Fitting a nanobody to an acidic helical face

How can a protein grip a surface where charged groups sit beside oily ones? On the helical face considered here, part of a bacterial chemotaxis protein, aspartate and glutamate lie among tyrosine, leucine and phenylalanine. Burying a carboxylate strips it of water and usually calls for a replacement partner, while the nonpolar side chains call for a close fit.

The target sequence is MVTEHRNELNERIDKIEAAYEYMLAYAAQGIESSVGTTQGQEVTAFLHDIETALDGLAGVVTAVAEAKNAEVVDTYRSFIDALETDALKTLGAVRLVLAQGSISSLLIDNLNASIHLRALLTDLFVFDEALK

The starting nanobody sequence is QVQLVESGGGLVQAGGSLRLSCAASGYTLSGGTMGWYRQAPGKERELVAGIVIRSGSTYYADSVKGRFTISRDNAKNTVYLQMNSLKPEDTAVYYCAALDLRRGFEQYWGQGTQVTVSS

Folding the sequences together gives this model.
Amino acid sequence: MVTEHRNELNERIDKIEAAYEYMLAYAAQGIESSVGTTQGQEVTAFLHDIETALDGLAGVVTAVAEAKNAEVVDTYRSFIDALETDALKTLGAVRLVLAQGSISSLLIDNLNASIHLRALLTDLFVFDEALK
Amino acid sequence: QVQLVESGGGLVQAGGSLRLSCAASGYTLSGGTMGWYRQAPGKERELVAGIVIRSGSTYYADSVKGRFTISRDNAKNTVYLQMNSLKPEDTAVYYCAALDLRRGFEQYWGQGTQVTVSS
């Protein structure tokens, strides 16, 4: 049975995954300038989806942990704190990219390879599997 | 273990067609990408076509747009590359590649299949 908090977490993970999948495709296409292109509009929209999914993410993760077993939530606190840090670092990188006048495939390739985004995804996948 | 097996390569005259297949085994892909890259002698490996697994969206290198079509069969974990109007410059080893985000961030590669287009 999926809870209300679990549904919210799933939606946030899906947004981040979908955005990353699109960014992989963008990075592979050798785009030098996003200005005036459909692909540039789409990658920008997906980057904003990541921003939205990161807002209050640690709170959603905490709520899922509490719903599963409130008595052991302190056991998970160190992990949730690490996830929050990774989310903040990812948000900083996403905002740096969004601040550019043009978003190349190389820039997105570097973002996709960043330790911050990959750490966040791994945190979410580990949490998702551990508390399913 | 993730394994990718390409088939369908061969010798074809310019203007002809070939269909490549890539079967993934050992799992069902739930996210990431699958697709085709090619490498001609002395050149770097380059994108040919790809598909985003979650959405089904496709993307192509400019040099093959309108001539090549990527598709997949979800039930078989297989992607296909239909190559029409082949040109001698399409001659290369064609590699299947896949990335599954839940399995890591490195692409898996097949061993490749030779496509040779004669004039």

All structures and binding effects described here are computed, and none is measured. Residues are numbered sequentially along each chain, not by an antibody scheme. Every substitution is in the binder, and each candidate is built on and compared with the running best.

At the start, the binder's first loop, CDR1, meets target E21 and L24. CDR2 reaches from target D14 to Q29, and CDR3 lies against target E17, Y20, R118, L121, F125 and D128.

If we swap in G32->S/F105->L, does the binder hold the target any differently? Yes, its predicted hold is far weaker. In CDR1, the backbone hydrogen bond from G32 to target E21 disappears. In CDR3, leucine still touches target R118 and L121 but loses the phenylalanine's contact with Y20. Either loss could be responsible, and new contacts with target A18 and T38 do not compensate.

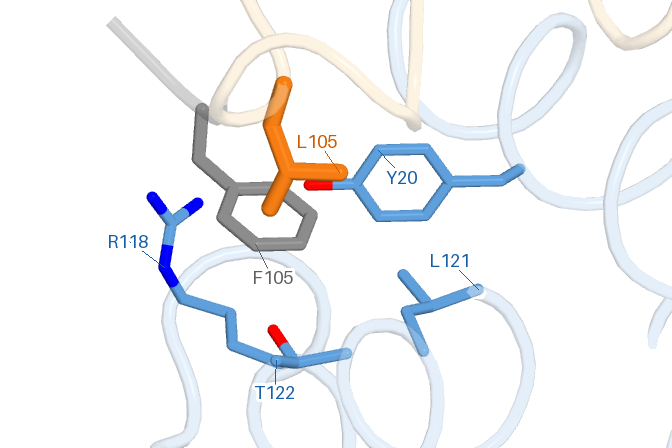
F105->L beside target Y20, R118, L121 and T122, with the old side chain gray, the new one orange and target residues blue. Here and below, any dashes link polar atoms that lie close in one sampled model; only those that persist from model to model count as bonds in the text.

Is S30->K/T33->V a stronger or weaker binder than the running best? Stronger, by prediction, and both CDR1 substitutions are carried forward. Position 30 has no steady contact before or after, and position 33 rests on target L24 in both. Trading a hydroxyl for a methyl may suit that leucine, and lysine may favor the acidic surface from a distance, but the contacts do not settle it.

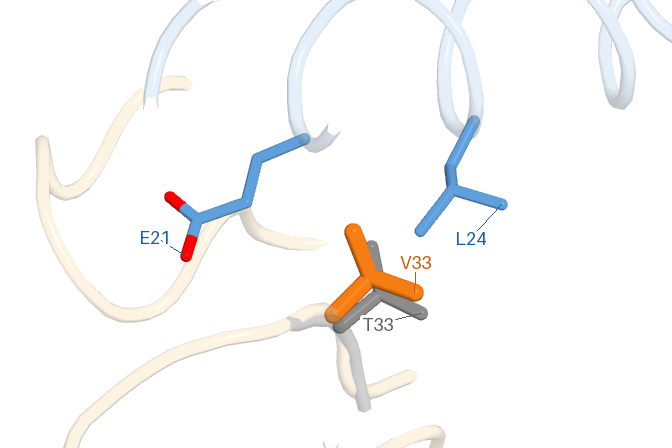
T33->V with target E21 and L24.

Evaluate G32->R/V33->S/Y59->I/F105->S: better binder, worse binder, or equivalent? Much worse in the prediction, which cannot place it reliably on the target. The original residues bond to target E21 and cover L24, the A25 region and the patch around Y20. Several nonpolar contacts are put at risk together, so no one substitution can be blamed.

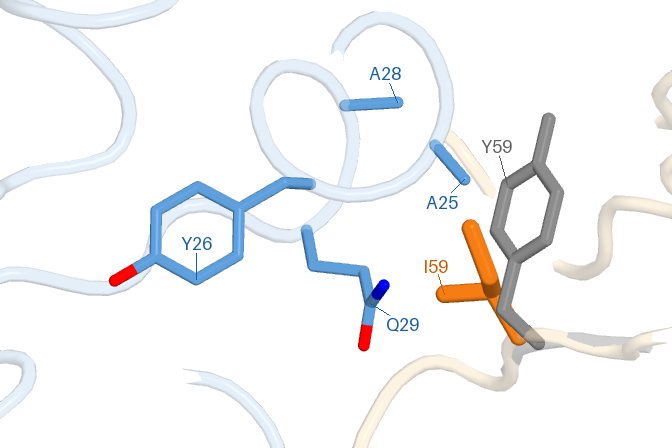
Y59->I, laid onto the earlier design's pose, with target A25, Y26, A28 and Q29.

Does G31->S/I53->T/R54->K/S57->V compromise recognition of the target? No, predicted recognition improves, and this becomes the running best. S31 hydrogen-bonds to target E17, where glycine only grazed E21. In CDR2, positions 53 and 57 had no steady contact, but T53 now makes a backbone hydrogen bond to target E21 and V57 rests against Y22.

K54 keeps the arginine's salt bridges to target D14 and E17, exchanges the one to E21 for a backbone hydrogen bond, and touches A18. Framework residue L47 leaves target A28. Better pairing of the carboxylates and the added nonpolar contact plausibly share the credit.

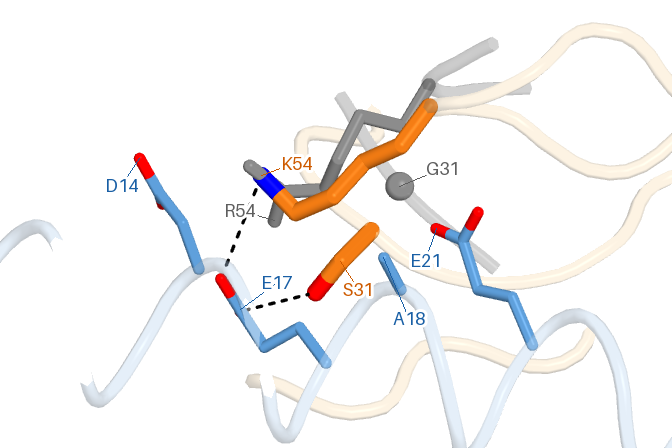
R54->K and G31->S with target D14, E17, A18 and E21.

Is binding better after L101->W/F105->E, or not? It is predicted to be far worse. In CDR3, tryptophan keeps the leucine's contacts with target Y20 and F125 and adds E17, E21 and L121. Glutamate replaces the ring's packing with a hydrogen bond to target Y20 and a salt bridge to R118. Meanwhile, binder S31 and T53 lose their bonds to the target glutamates. The new contacts apparently cannot repay the lost bonds and aromatic packing.

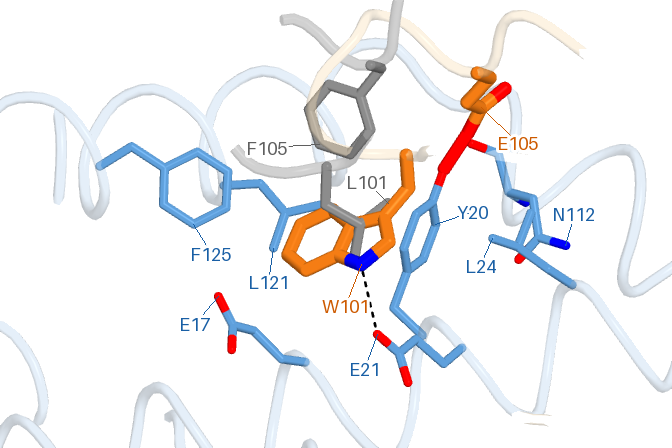
L101->W and F105->E with target E17, Y20, E21, L24, N112, L121 and F125.

With T53->Y/R102->Y swapped in, does the grip change? Yes, the modelled grip loosens greatly. Y53 loses the backbone bond to target E21. Y102 still lies on target F125 and hydrogen-bonds to E17, but a neutral ring cannot reproduce the arginine's salt bridges to E17 and D128. Binder S31 also shifts from target E17 to E21. Lost charge pairing is a likely contributor.

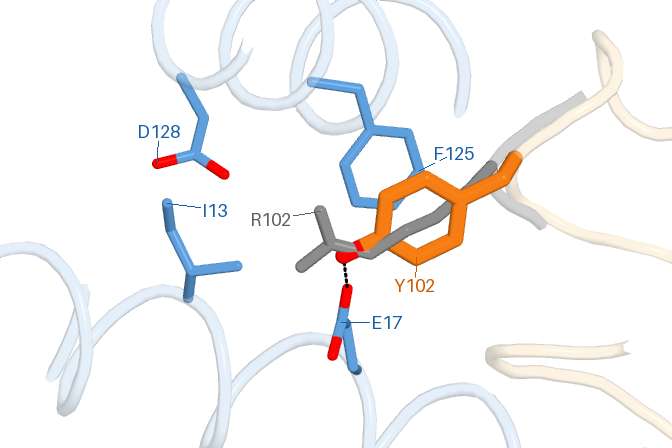
R102->Y with target I13, E17, F125 and D128.

Does S31->H/V52->R/Y59->Q/R102->Y bind more strongly or more weakly? Far more weakly, the prediction says, and no dependable arrangement of the complex emerges. The arginine that pairs with target E17 and D128 is again removed, along with the serine on E17, the valine on E21 and the ring covering A25, A28 and Q29. Their separate costs are unknown.

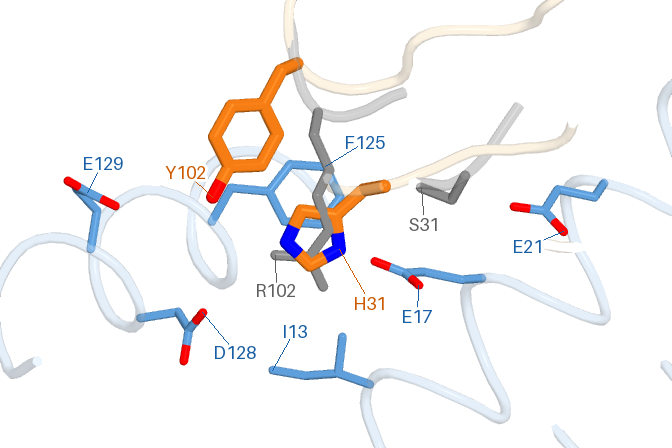
R102->Y and S31->H with target I13, E17, E21, F125, D128 and E129.

How does F105->W/E106->Q rate: better, worse or equivalent? It is a better predicted binder and becomes the running best. Tryptophan retains the contacts with target Y20, R118 and L121, extends to F125, and hydrogen-bonds to Y20, as its ring NH allows. Binder S31 gains a bond to target E21. Neighboring position 106 makes no steady contact either way, so the larger ring is the natural explanation, though removing a negative charge near an acidic target may also help.

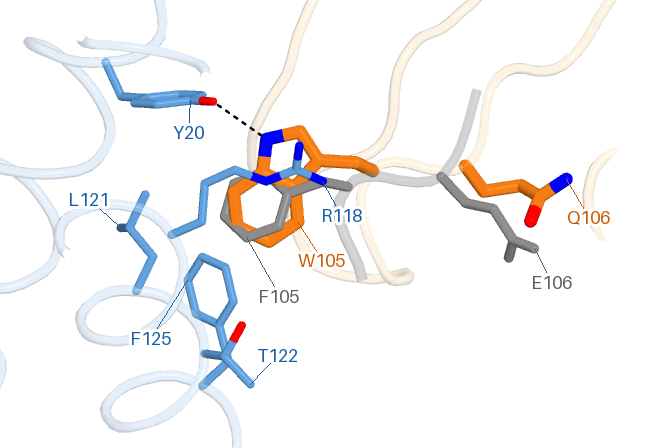
F105->W and E106->Q with target Y20, R118, L121, T122 and F125.

Is recognition compromised by K54->A/V57->A/Y59->H/R102->G? Yes, severely in the prediction, which finds no convincing way to dock it. Both side chains that form salt bridges to target D14, E17 and D128 are gone, and those covering Y22 and A25 shrink. Charge pairing and packing probably suffer together.

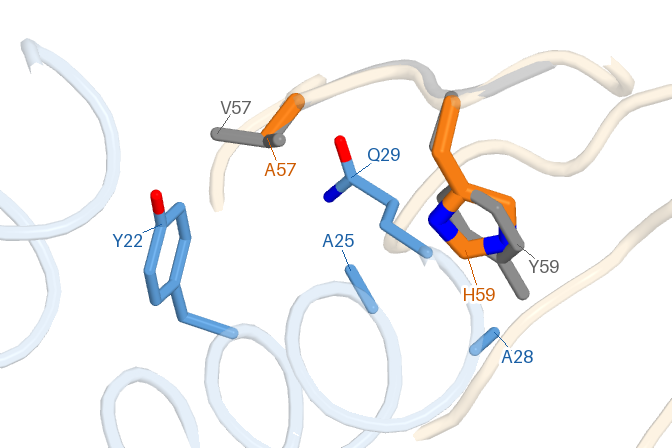
Y59->H and V57->A, laid onto the earlier design's pose, with target Y22, A25, A28 and Q29.

Does binding improve after V52->K/S55->N, or not? No, computed binding is much worse. Lysine might seem a good partner for target E21, yet it only lies against E21 and Y22, forming no salt bridge. Position 55 goes from brushing target E21 to brushing A18. Binder T53 loses its backbone bond and V33 leaves target L24, suggesting that the longer side chain at 52 unsettles its neighbors.

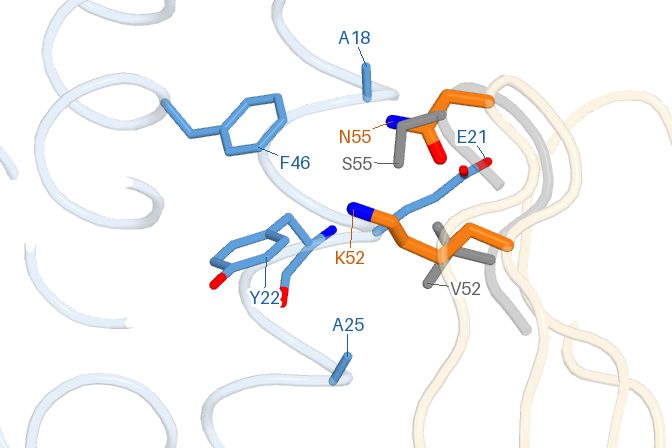
V52->K and S55->N with target A18, E21, Y22, A25 and F46.

If we introduce S31->K/G32->Y/K54->I/R102->N, does the binder hold on differently? Yes, it is expected to lose much of its hold, and its position on the target becomes uncertain. All four original residues bond to target carboxylates, among them E17 and E21. One new lysine apparently cannot replace that network.

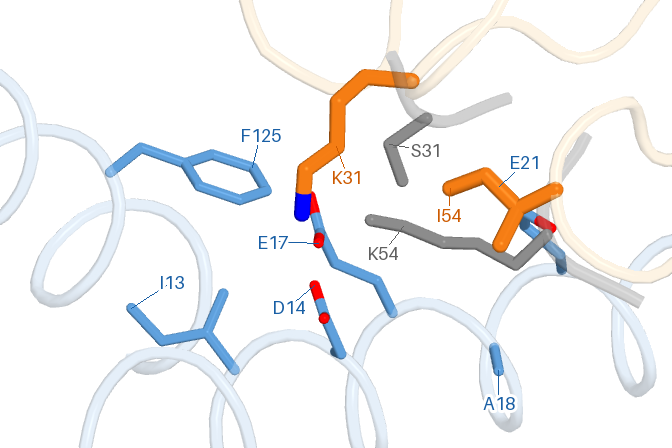
K54->I and S31->K, laid onto the earlier design's pose, with target I13, D14, E17, A18, E21 and F125.

Is V52->N/Y59->R stronger or weaker than the running best? Much weaker, as modelled. Asparagine stays on target E21 and adds a hydrogen bond to its backbone, as binder S55 gains a bond to the same residue. But arginine touches only target A25, where tyrosine also covered A28 and Q29. Binder V33 and W105 lose target L24 and F125, respectively, and S31 loses its bond to E21. The new polar bonds seem a poor exchange for that coverage.

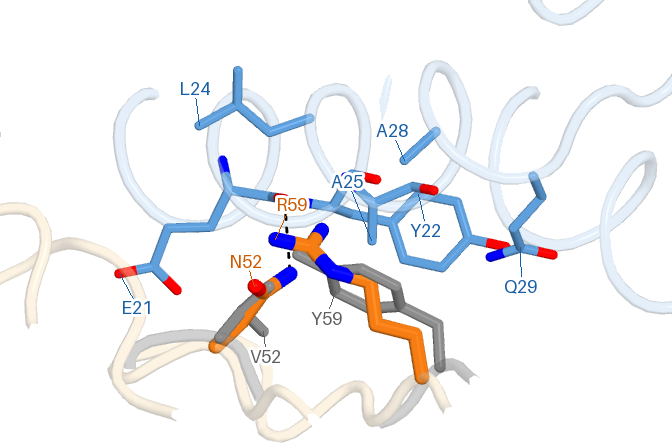
Y59->R and V52->N with target E21, Y22, L24, A25, A28 and Q29.

Judge V33->T/V52->T/T53->Y/L101->F: better, worse or equivalent? Far worse, by prediction. T33 scarcely reaches target L24, while F101 spreads onto L24 and E21, and binder W105 loses target F125. Positions 52 and 53 keep their contacts with target E21, so tyrosine at 53 need not break the backbone bond. Crowding by F101 and the added polarity of two threonines are possible causes, though the contacts explain the size of the drop poorly.

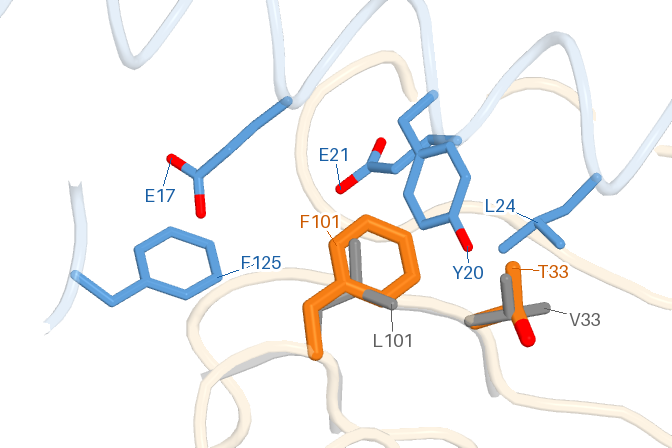
L101->F and V33->T with target E17, Y20, E21, L24 and F125.

Does T53->K/W105->Y impair recognition? Yes, predicted recognition declines. K53 gives up the backbone bond and only skims target E21. Tyrosine keeps target Y20 and R118, bonding to the latter's backbone, but loses L121, F125 and the hydrogen bond to Y20. Binder L101 also leaves target F125. The smaller ring appears to cover this patch less well.

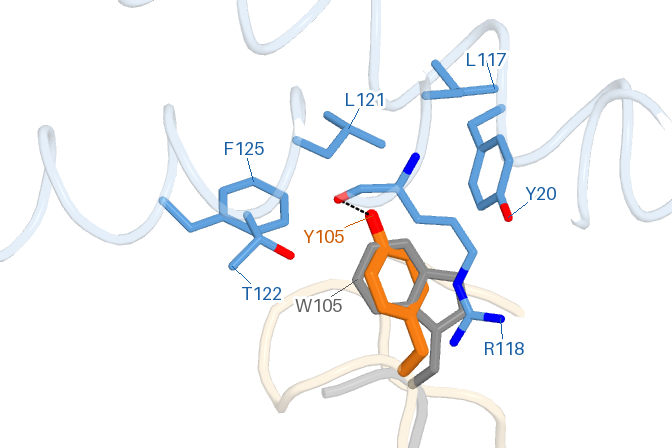
W105->Y with target Y20, L117, R118, L121, T122 and F125.

Is binding any better after K30->R/S31->G/V33->A/S55->L? No, it is predicted to be about the same, so the running best stays. Position 30 remains marginal, glycine loses the serine's bonds to target E17 and E21, and alanine loses L24. L55, however, goes from serine's glancing contact to lying against target A18, Y22 and F46, with a backbone bond to E21. Although binder K54 and V57 lose A18 and Y22, the leucine may offset the losses in CDR1.

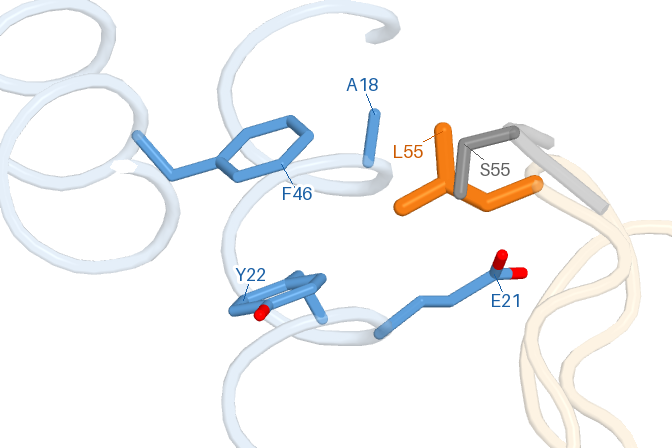
S55->L with target A18, E21, Y22 and F46.

Does swapping in G32->Y/V52->D alter the binder's hold? Yes, the computed hold weakens sharply. Y32 loses the glycine's backbone bond to target E21. D52 bonds to the backbone of target Y22 but puts a negative charge beside E21, where repulsion is likely. Binder V33 also slips off target L24.

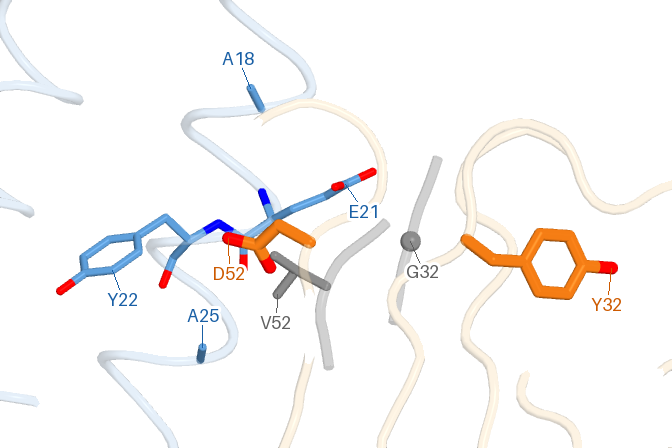
V52->D and G32->Y with target A18, E21, Y22 and A25.

Is G32->K/L101->M the stronger or the weaker binder? Much the weaker, in the prediction. K32 makes no steady contact, forfeiting the bond to target E21 despite its favorable charge. Methionine keeps target Y20 and F125 and adds E17 and E21, while binder R102 and W105 gain bonds to target D14 and T122. Yet S31 loses its bond to target E21 and V33 leaves L24, suggesting that CDR1 is displaced by a side chain at 32.

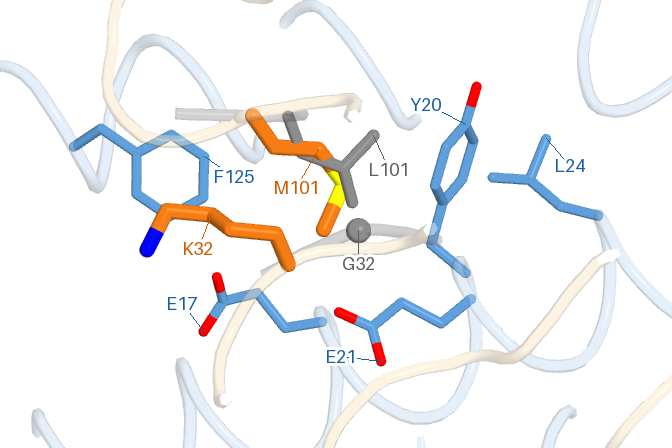
L101->M and G32->K with target E17, Y20, E21, L24 and F125.

Evaluate L101->Y/W105->F: better, worse or equivalent? It is a worse predicted binder. Y101 keeps target Y20 and F125 and hydrogen-bonds to E17 and E21, but binder S31 loses its bonds to both, so the glutamates merely change partners. F105 gives up the tryptophan's bond to target Y20 and its reach to F125, which may account for the decline.

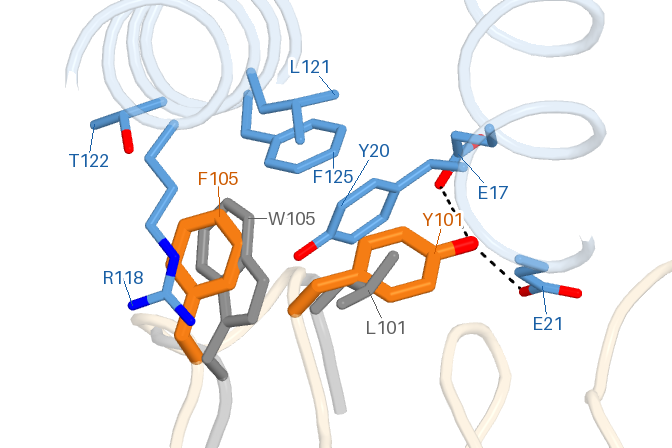
W105->F and L101->Y with target E17, Y20, E21, R118, L121, T122 and F125.

The best design overall therefore carries S30->K/G31->S/T33->V/I53->T/R54->K/S57->V/F105->W/E106->Q. It is predicted to bind far better than the starting nanobody, with a confidently modelled interface.

Its sequence is QVQLVESGGGLVQAGGSLRLSCAASGYTLKSGVMGWYRQAPGKERELVAGIVTKSGVTYYADSVKGRFTISRDNAKNTVYLQMNSLKPEDTAVYYCAALDLRRGWQQYWGQGTQVTVSS

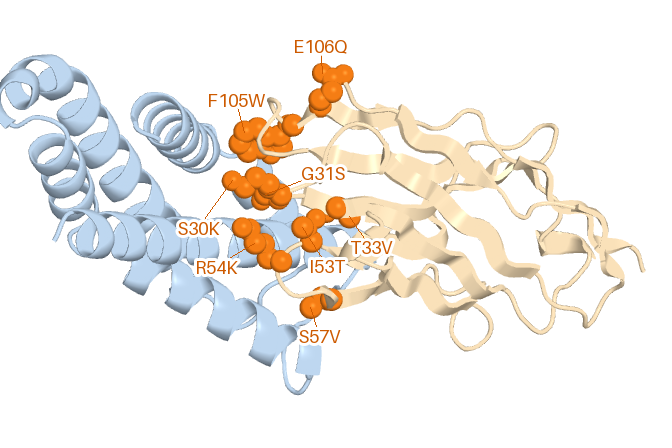
The whole final complex, with the target pale blue, the binder pale orange and side chains that differ from the start as orange spheres.

What does this target want from a binder? Every candidate changes several residues, so preferences at single positions are inferences. The predictions favor positive side chains at binder positions 54 and 102, pairing with target D14, E17 and D128. Around target E21 they favor hydrogen bonds from compact residues, including the backbones of G32 and T53 and the small polar S31.

They also favor nonpolar cover around these charges: tryptophan at 105 and leucine at 101 over the target's Y20 and F125 patch, valine at 33 on L24, valine at 52 against E21, valine at 57 on Y22, and tyrosine at 59 across A25, A28 and Q29. Leucine at 55 may offer another foothold, though it is not tested alone.

The predictions disfavor candidates that replace G32 or R102, put a polar or charged residue at 52, enlarge 53 or 101, or shrink the ring at 105. An extra contact appears to be worth little when it costs the neighboring residues theirs.